The target is the tail fibers protein.

Target sequence: MKEFPWNYCANDPDWVTDSNDNIAVARVTRYNMDAEAQHANAKLIAASPALLSALQQLLEIYDDNSGKVWTTSSKRRALDNARAAVNKALGETK

Starting minibinder sequence: DNAFSEKEIEQIVSMIKFALKGFEIISAGIFKDKKGEDYLELILIEKKNKDSFLIIEFFKEGKKLQQ

Backbone model:
Amino acid sequence: MKEFPWNYCANDPDWVTDSNDNIAVARVTRYNMDAEAQHANAKLIAASPALLSALQQLLEIYDDNSGKVWTTSSKRRALDNARAAVNKALGETK
Amino acid sequence: DNAFSEKEIEQIVSMIKFALKGFEIISAGIFKDKKGEDYLELILIEKKNKDSFLIIEFFKEGKKLQQ
Repeated sequence: MKEFPWNYCANDPDWVTDSNDNIAVARVTRYNMDAEAQHANAKLIAASPALLSALQQLLEIYDDNSGKVWTTSSKRRALDNARAAVNKALGETK
Repeated sequence: DNAFSEKEIEQIVSMIKFALKGFEIISAGIFKDKKGEDYLELILIEKKNKDSFLIIEFFKEGKKLQQ
């Protein structure tokens, strides 16, 4: 059950869901931690696949010694994906 | 096919370690819920506050959310 993208769902407890918010991929529970900290950590967990994917894509393009030609649009798309992943991790997008 | 593979577990653990740098994973295990379905449980302790824990339960097949 690794449906990508994952989403953050602020309930009690917090949930990480599939793309449609129908299926819980993970449940996040805290002990001796305030709710704001739990929500921030759950957002990071939900964004972790997107962060990994964005990082892998950037490494493929910019740490490449194969001689492959990468288009301007491919480079822009990789940067846009990285920006989106970071925004998601910070709780600025769903 | 509701079991976690070793590769899936390694990927999840790696992503969690990267995303939650302020925490240390102190436990990782596969358990069964009341219906007999596997879930992966990670217990994380905050490095700066050892009394603070996160418990993350990953569901291979997922759980339907209730309204």

All structures and binding effects described here were computed, and none was measured.

## Mutant 1: A19Y/F53V/E57Y/E61S

The binder's Ala19 rested on target Leu44, Phe53 lay against target Tyr31, Glu57 formed a salt bridge with target Arg27, and Glu61 grazed target Ile23. Changing all four was predicted to weaken binding greatly. No reliable bound structure emerged, so the damage could not be traced to any one change.

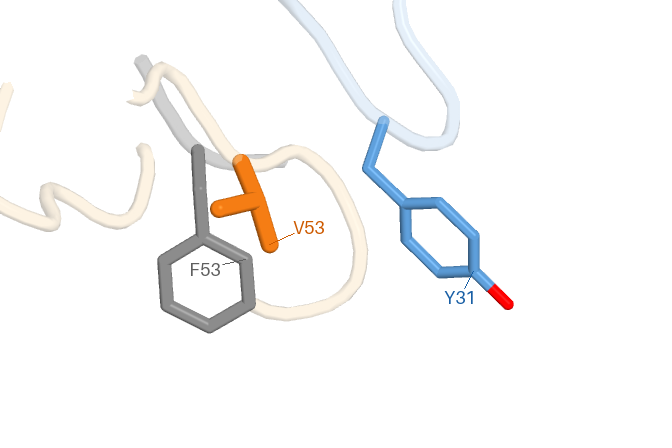
F53V beside target Tyr31, with the old side chain in gray, the new one in orange and the target in blue. Dashes in these pictures mark polar contacts in a single prediction; some don't hold up in repeat predictions, and the text doesn't count them.

## Mutant 2: L54F/E61T

Leu54, on the binder's third strand, sat against target Arg30, Met33 and Asn41, while loop residue Glu61 brushed target Ile23. This mutant ranked lower than the parent sequence. Phe54 kept those neighbors and added target Val28, and Thr61 stayed peripheral, so the contacts offered no clear explanation.

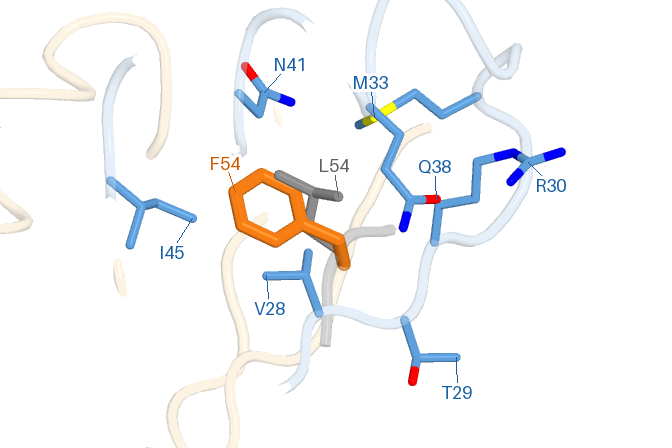
L54F among target Val28, Arg30, Met33 and Asn41.

## Mutant 3: L20Y/E46P

Just past the binder's helix, Leu20 touched target Asn41, Leu44 and Ile45; Glu46, on its second strand, skimmed target Met33. Predicted affinity fell sharply, and the binder could not be placed with confidence. Tyrosine may have been too bulky, or proline may have disrupted the strand.

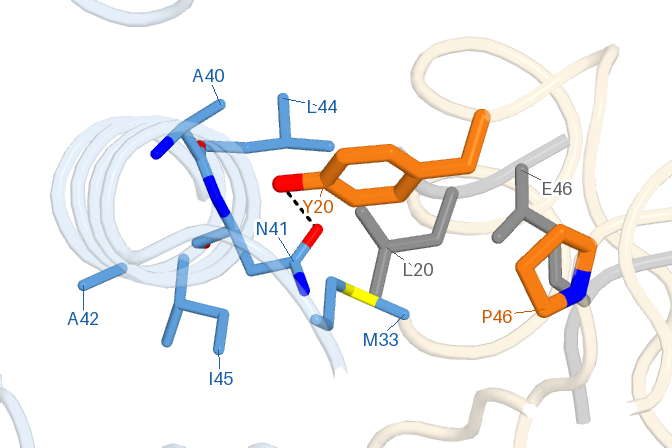
L20Y/E46P with target Met33, Asn41, Leu44 and Ile45.

## Mutant 4: S14L/F53Y

Ser14, on the binder's helix, had no lasting target contact, while Phe53 met target Tyr31 through both backbone and side chain. The pair of changes was predicted to strengthen binding, and this became the parent sequence. Leu14 reached target Leu52, and Tyr53 preserved the existing contacts. The added hydrophobic packing was a plausible cause, though neither change was tried alone.

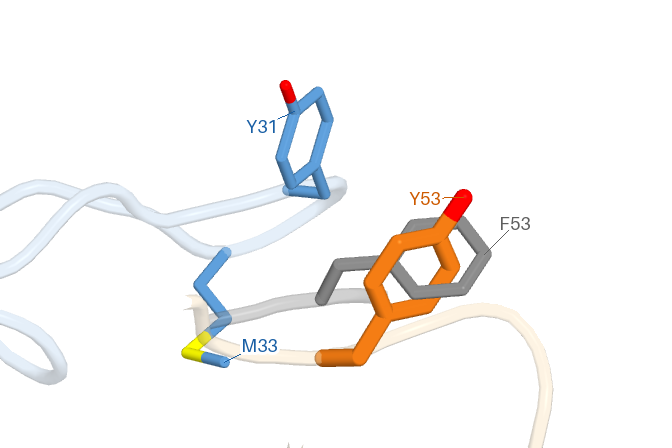
F53Y near target Tyr31 and Met33.

## Mutant 5: L14Y/L54E

Two binder leucines were replaced: Leu14, touching target Leu52, and Leu54, touching target Arg30, Met33 and Asn41. The predicted effect was negative. Tyr14 found no stable partner, and binder Met15 also lost target Leu52. Glu54 hydrogen-bonded to target Asn41 but put a charge beside the target's nonpolar Val28 and Met33, which may have added to the cost.

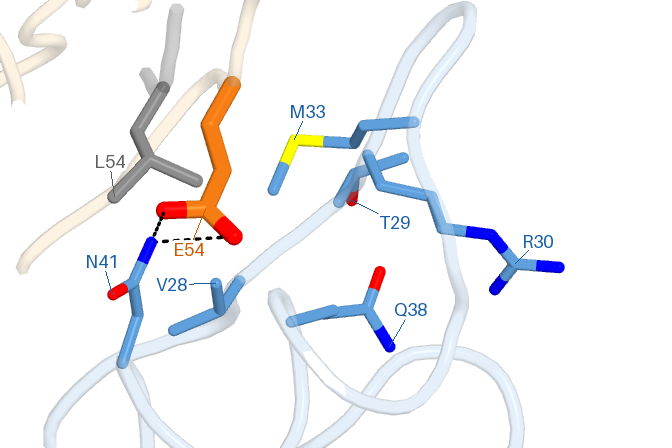
L54E among target Val28, Arg30, Met33 and Asn41.

## Mutant 6: F18I/Q66H

Phe18, on the binder's helix, leaned on target Leu51 and Leu55, whereas Gln66 had no persistent contact. Predicted affinity rose, and both changes were carried forward. Ile18 touched target Leu52 and Leu55, and His66 remained free, suggesting that the smaller side chain fitted this leucine patch better. The gain came even though binder Glu57 lost its salt bridge.

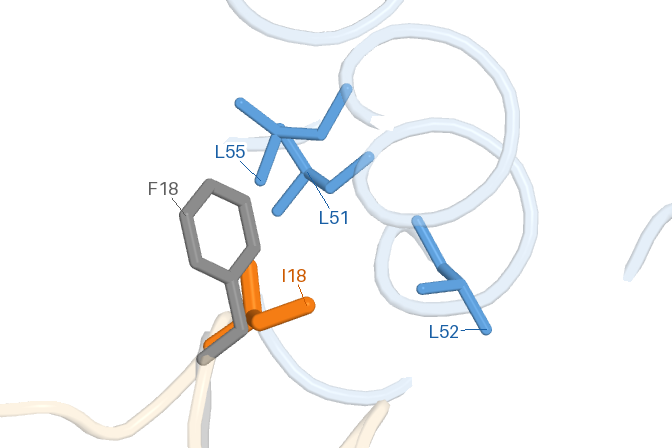
F18I against target Leu51, Leu52 and Leu55.

## Mutant 7: A19M/E57G

The binder's Ala19 sat against target Leu44 and Ser48, and its Glu57 lay along target Arg27, backbone bonded to backbone. The mutant ranked far lower. Met19 reached target Leu51, but binder Leu14 and Met15 both lost target Leu52. The larger residue may have displaced the helix, while glycine, despite keeping the backbone bond, may have loosened the strand.

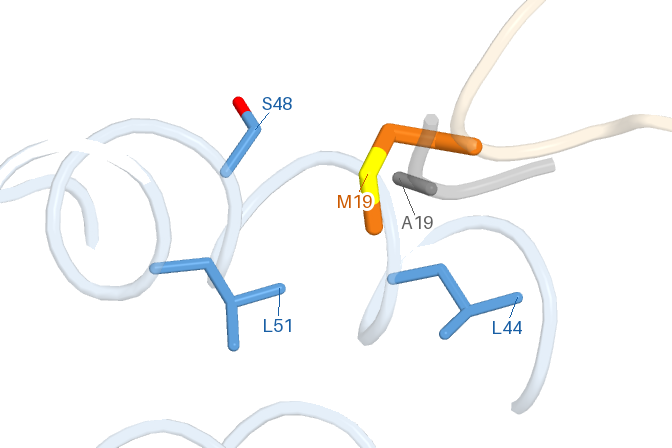
A19M with target Leu44, Ser48 and Leu51.

## Mutant 8: I12L/I56T/F58Y/E61S

On the binder's third strand, Ile56 touched target Ile45, and Phe58 touched target Trp6 and Ala26; binder Ile12 and Glu61 made little or no contact. These changes were predicted to diminish binding severely, and they yielded no dependable complex. Bringing hydroxyl groups into two hydrophobic contacts was a possible cause.

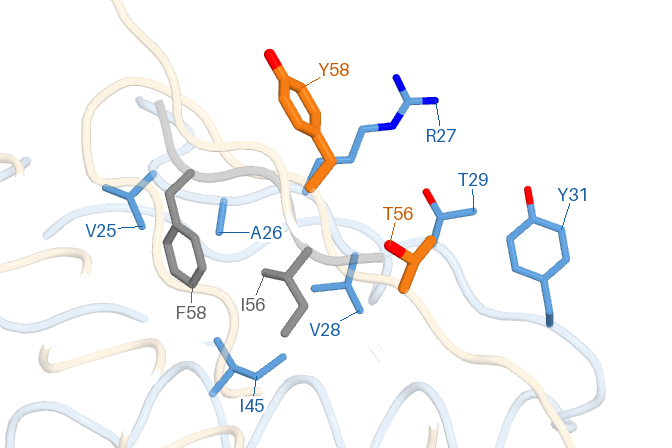
I56T/F58Y laid onto the parent's pose, near target Ala26, Val28 and Ile45.

## Mutant 9: Q11K/I16M/D38P/K64P

In the binder's helix, Gln11 touched target Met1 and Leu52, and Ile16 touched target Ile45. Its Asp38 had no regular partner, and Lys64 lay on target Ile23. The combination was predicted to boost binding and became the parent sequence.

Lys11 kept target Leu52 and Met16 kept target Ile45, while the prolines made little or no contact. Binder Ile18 gained target Leu51 and Phe59 gained target Ala24, although Glu8 lost a hydrogen bond to target Met1. The interface may have settled into a closer overall fit.

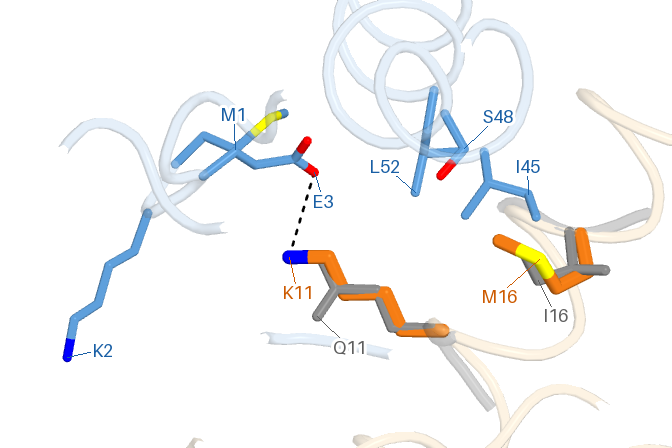
Q11K/I16M with target Met1, Ile45 and Leu52.

## Mutant 10: I25V/D51S

The binder's Ile25 lacked a stable target contact, and its loop residue Asp51 hydrogen-bonded through the backbone to target Asn32. Predicted affinity was essentially unchanged, so the parent sequence stayed. Ser51 made the same bond, which apparently did not need the acidic side chain.

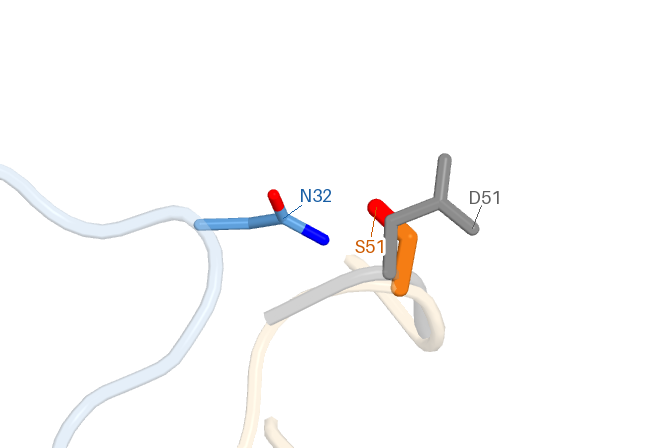
D51S beside target Asn32.

## Mutant 11: M15Q/L20E/S52N/E57D

Binder Met15 nestled among target Trp6, Ser48, Pro49 and Leu52, and Leu20 covered target Leu44 and Ile45. Binder Ser52 and Glu57 bonded to the backbones of target Asn32 and Arg27, respectively. The changes were predicted to weaken binding. Gln15 lost target Trp6, Glu20 traded target Leu44 for a hydrogen bond to Asn41, and Asn52 lost packing against the target. Polar contacts probably made poor substitutes for hydrophobic ones.

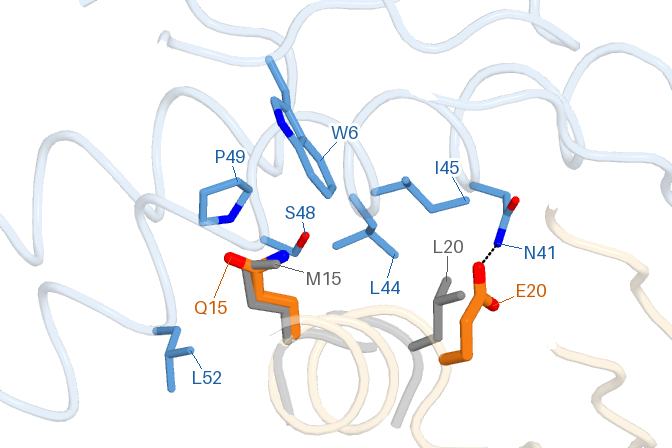
M15Q/L20E with target Trp6, Asn41, Leu44 and Leu52.

## Mutant 12: A19T/L20Q/E57R/G62D

The binder's Ala19 and Leu20 together covered target Leu44, Ile45 and Ser48; Glu57 paired with target Arg27, and Gly62 grazed target Ile23 and Ala24. The predicted effect was strongly negative. Gln20 gave up its packing for hydrogen bonds to target Asn41, and binder Ile18 lost target Leu51 and Leu52. Reduced hydrophobic contact likely hurt, as might placing Arg57 beside a target arginine.

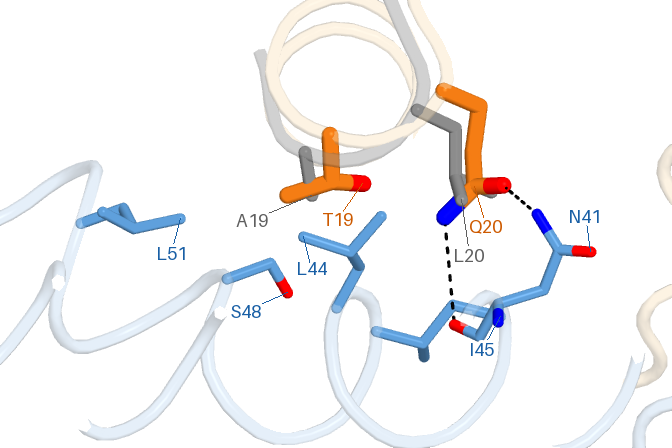
A19T/L20Q near target Asn41, Leu44, Ile45 and Ser48.

## Mutant 13: K32R/E37D/D51K/L65P

Binder Leu65 touched target Trp15 and Ala24 and paired backbones with target Asn22. The binder's Asp51 bonded to target Asn32, while its Lys32 and Glu37 had no lasting contacts. The mutant ranked lower. Pro65 merely rested on target Asn22, and Lys51 lost the bond to target Asn32. Proline, short and without a backbone NH, was probably a poor replacement here.

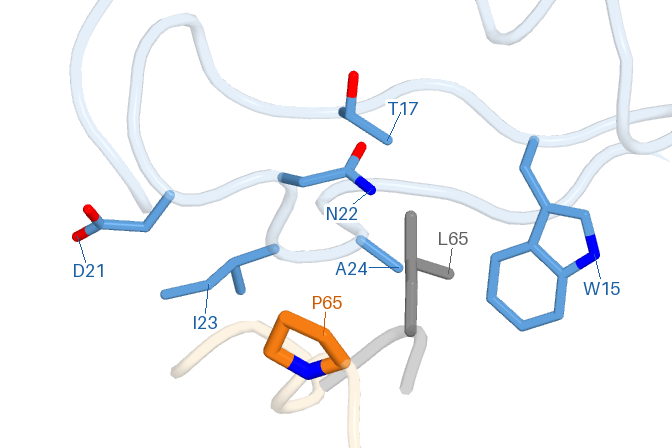
L65P with target Trp15, Asn22 and Ala24.

## Mutant 14: Y53F/F58D

The binder's Tyr53 lay on target Tyr31, and its Phe58 on target Trp6 and Ala26. Predicted affinity fell steeply, with no trustworthy bound structure. Since the starting design had accommodated Phe53, the likelier cause was Asp58, a small charged residue in a hydrophobic site.

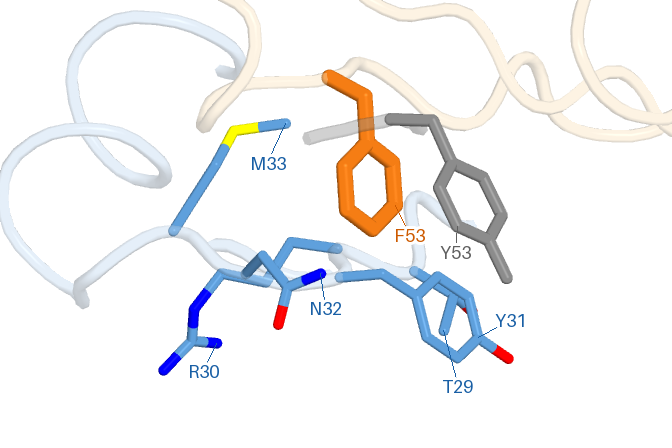
Y53F laid onto the parent's pose, near target Tyr31 and Met33.

## Mutant 15: D51R/Y53M/K63M/L65K

Binder Asp51, Tyr53, Lys63 and Leu65 made backbone bonds to target Asn32, Tyr31, Ala24 and Asn22, respectively. Replacing them was predicted to diminish binding. Those bonds survived, but Lys65 left target Trp15 and Ala24 for Thr17. Losing that hydrophobic contact, or the ring at binder position 53, could account for the drop.

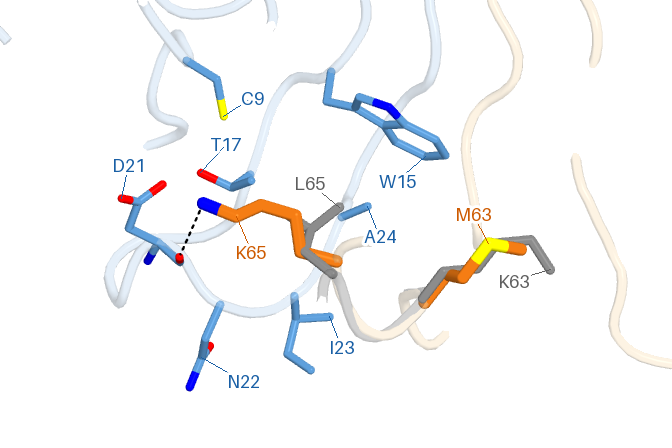
K63M/L65K with target Trp15, Thr17, Asn22 and Ala24.

## Mutant 16: Y53F/E57Y

Along the binder's third strand, Tyr53 paired with target Tyr31 and Glu57 with target Arg27. The predicted effect of changing both was negative. The pairings held and Tyr57 leaned on target Arg27, but binder Ile55 slipped off target Tyr31. With other contacts gained, the cause remained unclear, though the Tyr53 hydroxyl may have been useful.

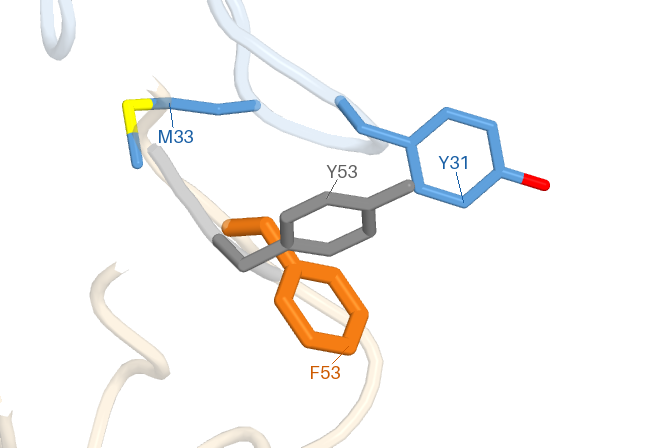
Y53F beside target Tyr31 and Met33.

## Mutant 17: A3P/K11R/M16I/D51K

In the binder, Ala3 had no stable contact, Lys11 touched target Leu52, Met16 touched target Ile45, and Asp51 bonded to target Asn32. Predicted affinity fell. These contacts persisted and Arg11 added target Phe4, but those gained in mutant 9, with target Leu51 and Ala24, disappeared. This hinted that Lys11 or Met16 had supported packing elsewhere.

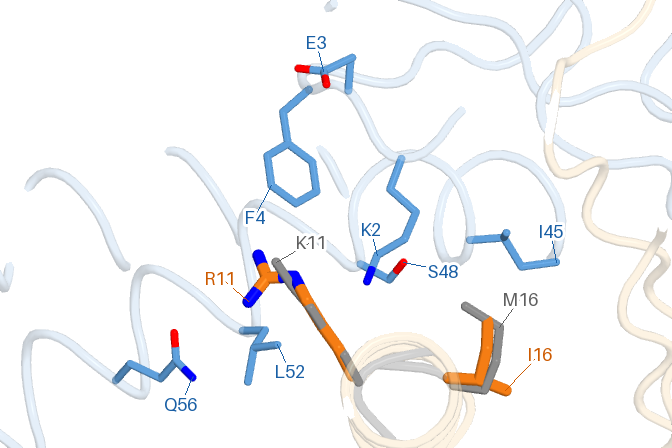
K11R/M16I with target Phe4, Ile45 and Leu52.

## Mutant 18: L20Y/Y53M/E57W/F58M

Binder Leu20 covered target Leu44 and Ile45, while binder Tyr53, Glu57 and Phe58 ran along target Tyr31, Arg27, Ala26 and Trp6. The mutant ranked far lower and had no credible binding arrangement. As in mutant 3, Tyr20 may have crowded the target's helix, but neither mutant isolated it.

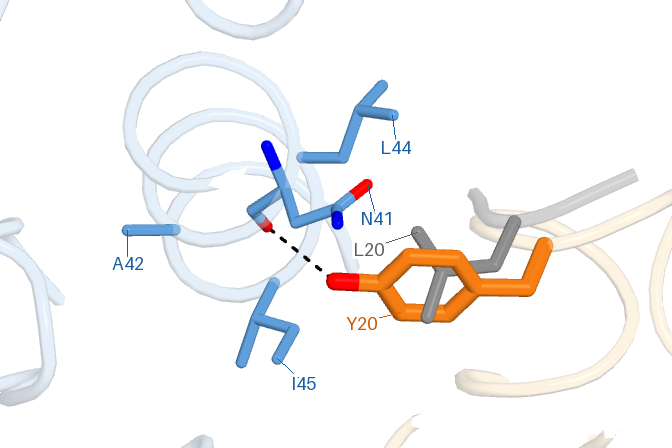
L20Y near target Asn41, Leu44 and Ile45.

## What the predictions favored

The best design was mutant 9: DNAFSEKEIEKIVLMMKIALKGFEIISAGIFKDKKGEPYLELILIEKKNKDSYLIIEFFKEGKPLHQ

It carried Q11K/S14L/I16M/F18I/D38P/F53Y/K64P/Q66H and ranked far higher than the starting design, with a confidently predicted interface.

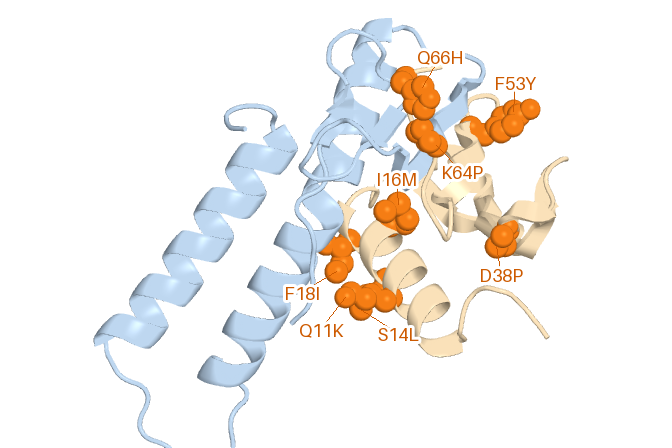
The final complex, with the target in pale blue, the binder in pale orange and side chains that differ from the start as orange spheres.

The predictions favored a binder helix with a nonpolar, nonaromatic face. Leu14, Met15 and Ile18 gathered around target Leu52, while Met16, a small Ala19 and the adjoining Leu20 covered target Leu44 and Ile45.

They also favored a binder strand paired by its backbone with target Val25 through Tyr31, bearing aromatic rings at positions 53, 58 and 59 and aliphatic side chains at 54 and 56. Beyond the strand, binder Leu65 covered target Trp15.

The changes to avoid in the binder appeared to be extra bulk at 19, tyrosine or polar residues at 20, polar or charged groups at 15, 54, 56 and 58, and proline or lysine at 65, though each was tried only alongside others. Mutants that gained hydrogen bonds while losing hydrophobic packing consistently had lower predicted affinity.